The target is YafP, a putative N-acetyltransferase from Roseobacteraceae.

Target sequence: MPIEIRPLTPEDAETAAEIFFDAVHYGTADVYSLEQRTAWAGRVVNPNGWLRKFENTSGFAADIDDSMVGFMTLDAAGYIDLAFVKAELSGRGIGKLLYRQIEARAKAENLPRLTSEASTKAKPFFMRMGWQVDKEQAVTKNGISLTNFKMSKQLDAICRSASSRTTAKQRG

The site spans strands, helices and loops. It offers nonpolar surface at target W40, A76, A77, F84 and V139, acidic side chains at D75, D81 and E117, and basic ones at R52, K53 and R113. The binder is a 71-residue miniprotein that meets this site with two helices and a C-terminal loop.

Starting binder sequence: QELGIPPKPYEEHTPEEKAFIDALHARMSEINRELRALGGRDPAAFARLVEELAKIRDEYHYYTGDLPHPV

All structures and binding effects described here are computed, and none has been measured.

Q: How does I21W/R36I affect the predicted favourability of binding?

A: It goes down, so the starting design remains the running best. Both edits lie in the binder's first helix. Position 21 only grazes target R52 as either isoleucine or tryptophan, and position 36 rests against target A76 before and after. These contacts do not explain the loss, and neither edit can be singled out.

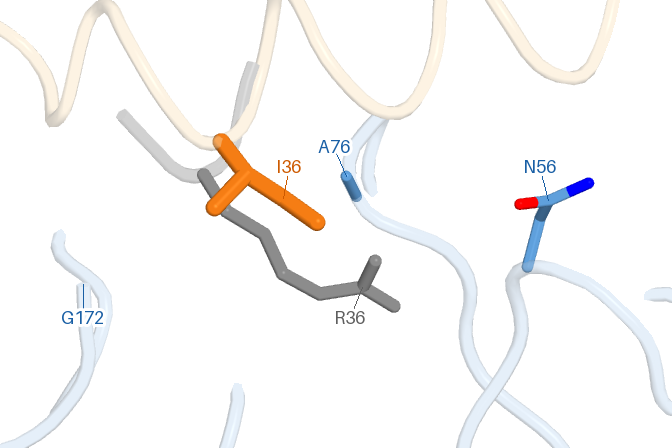
R36I near target N56, A76 and G172, with the old side chain in gray, the new one in orange and target residues in blue. Throughout, dashed lines are the polar contacts of just the one model drawn; the text goes by what most predictions agree on, which may be fewer bonds.

Q: Imagine a candidate that differs from the running best only by A47R. How would its affinity compare?

A: Predicted affinity is roughly unchanged, and the edit is not kept. At this position in the binder's second helix, neither alanine nor arginine makes a lasting contact with the target. The added positive charge appears to find no partner.

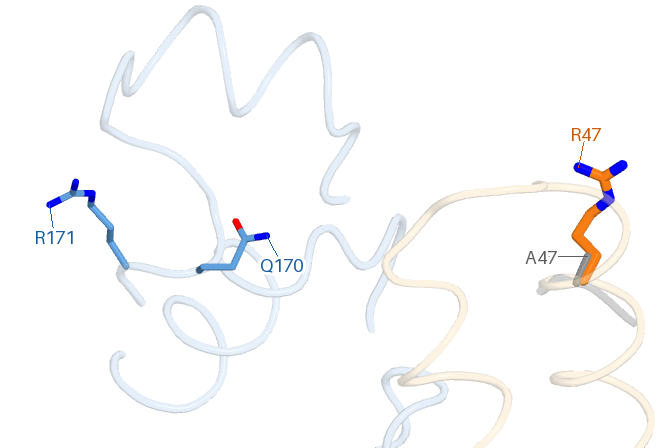
A47R, shown with target Q170 and R171.

Q: In terms of binding, is H61R an improvement or a regression?

A: A predicted improvement, and this candidate becomes the running best. Binder H61, in the second helix, only brushes target D81. Arginine hydrogen-bonds to target Y79 and forms salt bridges with target D81 and E117. Its length and positive charge probably let it engage an acidic patch that histidine hardly reaches. The gain comes even though binder R57 loses its salt bridge to target D75.

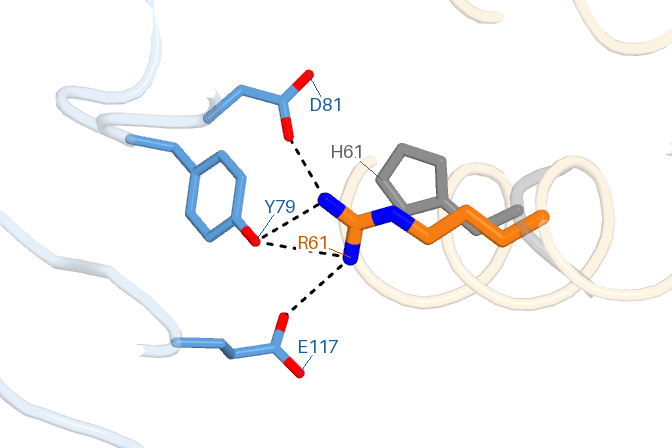
H61R, shown with target Y79, D81 and E117.

Q: What is the expected binding outcome of R57M/R61M?

A: Likely severely impaired, and the edits are dropped. In the running best, binder R57 lies against target Y79, one helical turn from binder R61 and its bonds to target Y79, D81 and E117. The candidate cannot be placed reliably on the target, so its contacts are unknown. Methionine is long but uncharged, which suggests that length alone does not satisfy this patch.

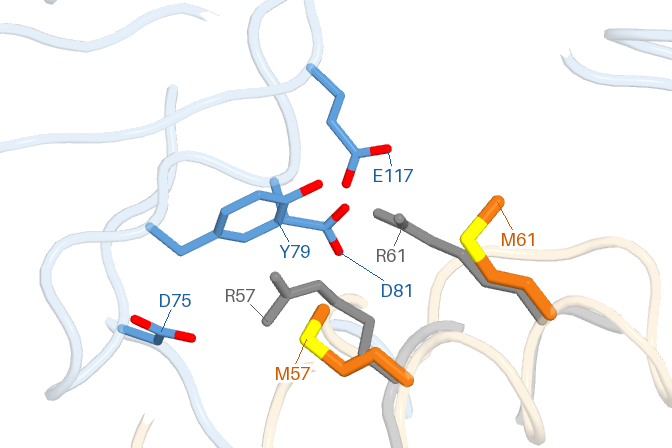
R57M/R61M laid onto the earlier design's pose, with target D75, Y79, D81 and E117.

Q: What is the verdict on A47E/H69F: tighter, looser or the same binding?

A: Tighter, by prediction, and both edits join H61R in the running best. Binder position 47, previously without a partner, now forms a salt bridge with target R113. In the binder's C-terminal loop, H69 lay against target F20, L82 and F84, whereas F69 settles against target W40, E117, V139 and N148. Binder F46, P70 and V71 also gain contacts with target A77, A83 and K121, respectively. Charge pairing and a better aromatic fit may both help, but their contributions cannot be separated.

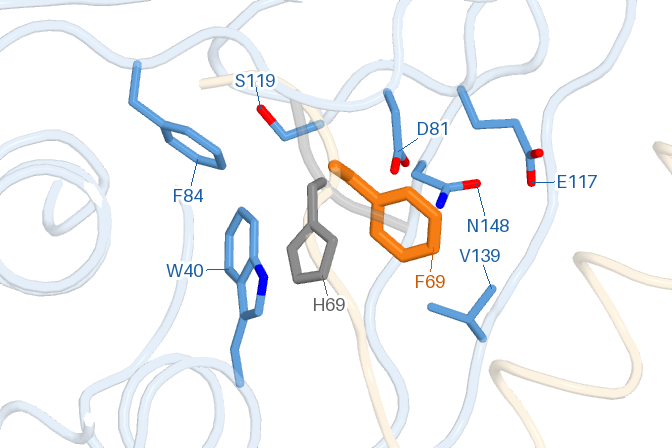
H69F among target W40, D81, F84, E117, S119, V139 and N148.

Q: How does E11D affect the thermodynamic favourability of binding?

A: It is computed to be essentially unaffected, and the running best stands. Binder E11, in the loop before the first helix, makes only glancing contact with target N48. The shorter aspartate hydrogen-bonds to that residue, but such a bond may do little more than replace one with water.

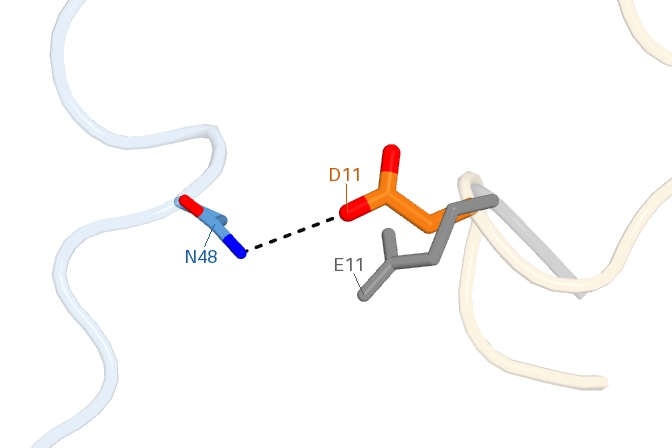
E11D, shown with target N48.

Q: Suppose the running best carries L53Q/R61G. How would its affinity compare?

A: Predicted affinity is much lower, so neither edit is kept. In the binder's second helix, position 53 only skims target D75 and A77 as either residue. Glycine at 61 gives up the bonds to target Y79, D81 and E117, and new hydrogen bonds from binder N32 to target N56 and from binder V71 to target S119 do not compensate. Losing the arginine is a plausible cause, although glycine may also loosen the helix and glutamine may disturb the binder's own packing.

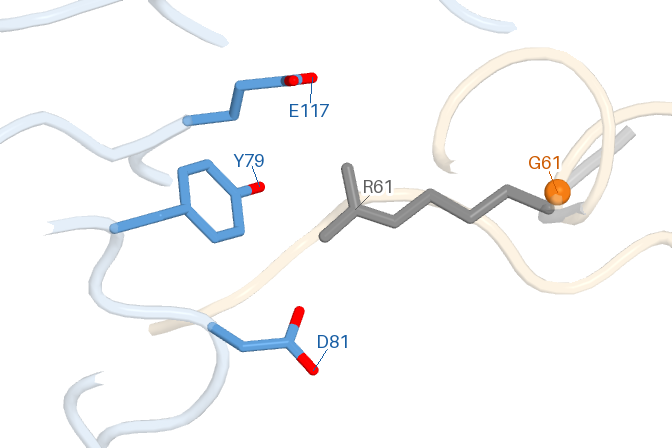
R61G, shown with target Y79, D81 and E117.

Q: Is Y10W/R57F an improvement or a regression over the running best?

A: A large predicted regression, and it is set aside. Binder Y10, in the N-terminal loop, has only marginal contact with target R52, while binder R57 lies against target Y79 and by now pairs with target E117. The candidate has no dependable pose to inspect. Removing a positive charge from the acidic patch could account for the loss, but an effect of the tryptophan cannot be excluded.

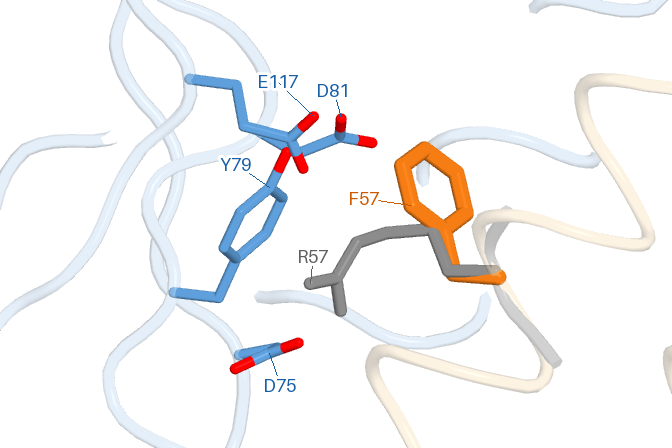
R57F laid onto the earlier design's pose, with target D75, Y79, D81 and E117.

Q: What binding outcome is expected for E47R/R61L?

A: Likely impaired, leaving the running best unchanged. Binder position 47 loses its salt bridge with target R113, and position 61 loses its bonds to target Y79, D81 and E117. Neither new side chain holds a contact. Binder F46 also leaves target A77, while binder Y10 gains contact with target R52. Each edit removes a charge match, so both may contribute.

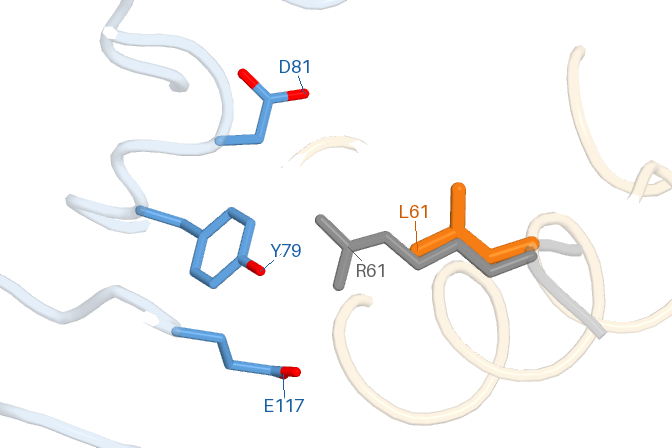
R61L, shown with target Y79, D81 and E117.

Q: Does H25F make binding tighter, looser or the same?

A: About the same in the prediction, and H25 stays. This histidine in the binder's first helix hydrogen-bonds to the backbone of target R52 and leans on target R52 and E55. Phenylalanine loses the bond but keeps the packing, suggesting that a ring covering this surface is enough.

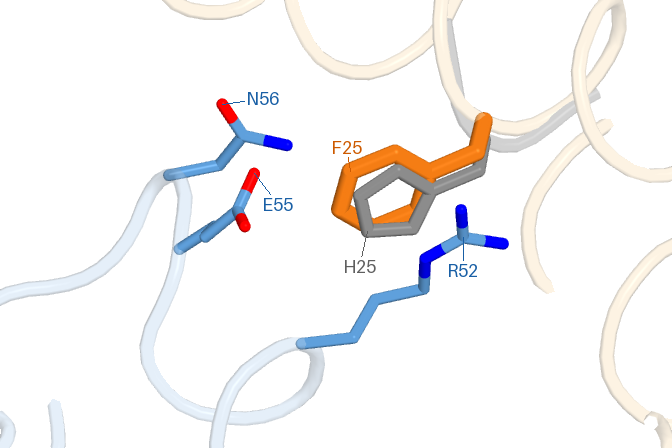
H25F, shown with target R52, E55 and N56.

Q: What happens to the favourability of binding with S29K/F46W?

A: It is predicted to change little, and neither edit is carried forward. Binder S29, in the first helix, hydrogen-bonds to target N56, and lysine keeps a link through its backbone. In the second helix, binder F46 covers target A77, L111 and P112, while tryptophan covers A77, P112 and R113. Binder Y10 also comes against target R52. Both edits seem to exchange contacts for similar ones.

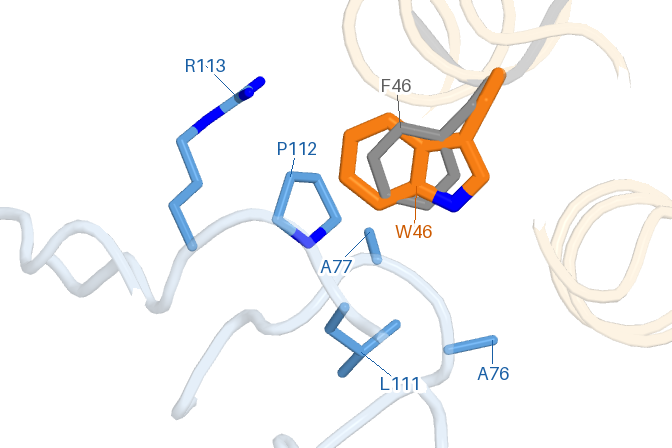
F46W among target A76, A77, L111, P112 and R113.

Q: Picture the running best with R57I/V71E. How would its affinity compare?

A: Modelled affinity is far lower, and the candidate is discarded. Isoleucine at binder 57 loses target Y79 and E117 and scarcely reaches target D75. The binder's last residue, V71, nestles among target A23, T28, W40, F84 and K121, with a backbone hydrogen bond to target A83. With glutamate there, the contacts are to target D81, L82 and F84, with hydrogen bonds to the backbones of target L82 and E117.

The pose shifts: binder L67 loses its packing against target W40, binder F69 loses target E117 and N148, and binder Y10 gains target R52. The new negative charge sits close to target D81 and is probably repelled, though either edit could drive the loss.

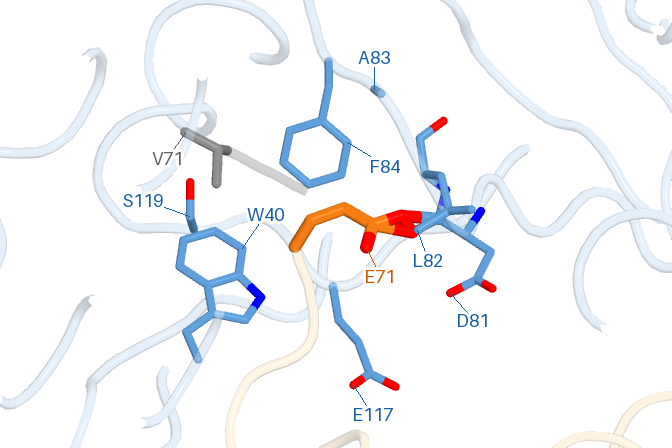
V71E with the old binder laid onto the new pose, showing target W40, D81, L82, A83, F84, E117 and S119.

Q: For binding, is D22F/E47D an improvement or a regression?

A: A predicted regression, so the running best holds. Binder D22, in the first helix, forms a salt bridge with target R52, whereas phenylalanine finds no stable contact. Aspartate at binder 47 preserves the bridge to target R113. This points toward D22F as the costlier edit, although it is not tested alone.

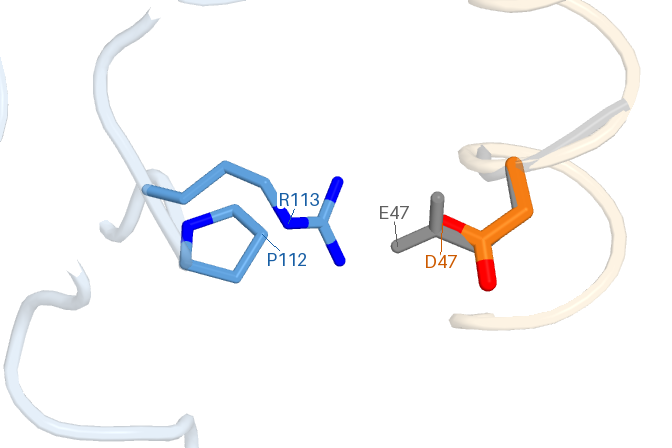
E47D, shown with target P112 and R113.

Q: What is the expected outcome of P68S relative to the running best?

A: Binding is likely comparable, and the edit is not adopted. Binder P68, in the C-terminal loop, sits against target L82, while serine only brushes target K53, D81 and L82. The proline's packing and rigidity appear dispensable here.

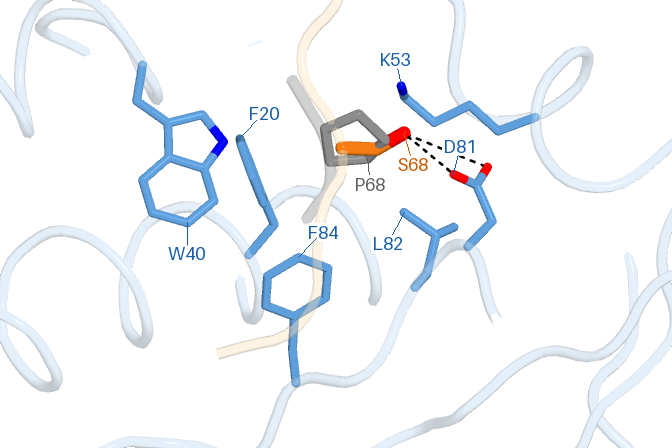
P68S among target F20, W40, K53, D81, L82 and F84.

Q: What is the verdict on R36W: tighter, looser or the same?

A: Predicted binding is about the same, and R36 stays. In the running best, this arginine in the first helix has only slight contact with target N56 and A76. Tryptophan spreads over target D75, A76 and E109. Binder N32 trades packing against target A76 for a hydrogen bond to the backbone of target N56, and binder Y10 meets target R52. The extra contact brings no evident benefit.

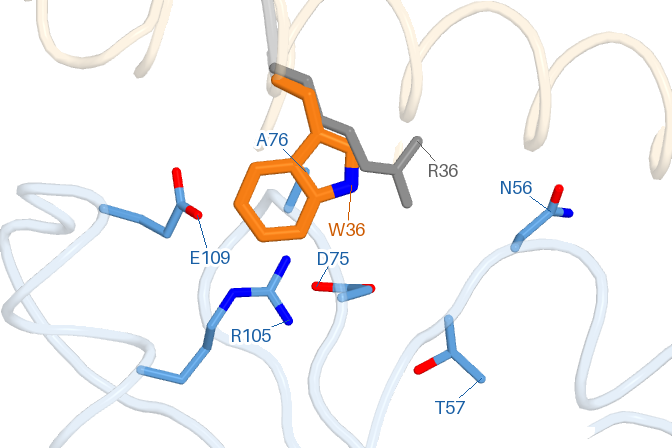
R36W among target N56, T57, D75, A76, R105 and E109.

The best design overall carries A47E/H61R/H69F and is predicted to bind far better than the start, with a confidently modelled interface.

Final binder sequence: QELGIPPKPYEEHTPEEKAFIDALHARMSEINRELRALGGRDPAAFERLVEELAKIRDEYRYYTGDLPFPV

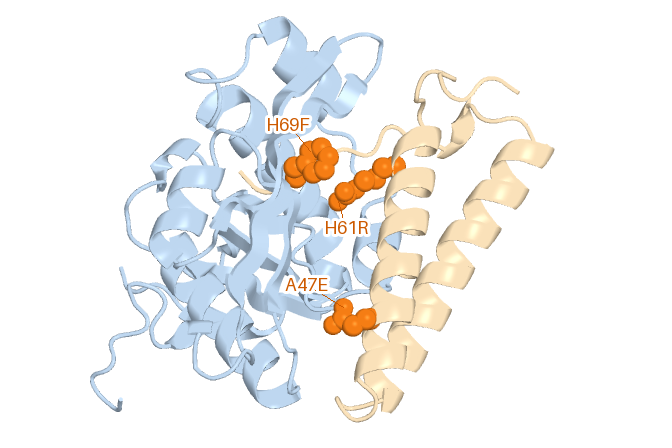
The final complex, with the target in pale blue, the binder in pale orange and the A47E/H61R/H69F side chains as orange spheres.

The predictions favour a binder that matches this target's charges. The clearest case is arginine at binder 61, facing target Y79, D81 and E117. Evidence from paired edits also supports arginine at binder 57 beside the same patch, an acidic side chain at 47 for target R113, and aspartate at 22 for target R52.

In the binder's C-terminal loop, the favoured design places phenylalanine at 69 and valine at 71 against target W40 and its neighbours, while binder P70 and V71 make backbone hydrogen bonds to target S119 and A83. Binder positions 25 and 46 accept the alternative rings tried, and added contacts at 11 or 36 bring no predicted gain. The predictions argue against uncharged replacements at binder 57 or 61, against breaking the charge pairs at 22 and 47, and against an acidic side chain at 71 near target D81.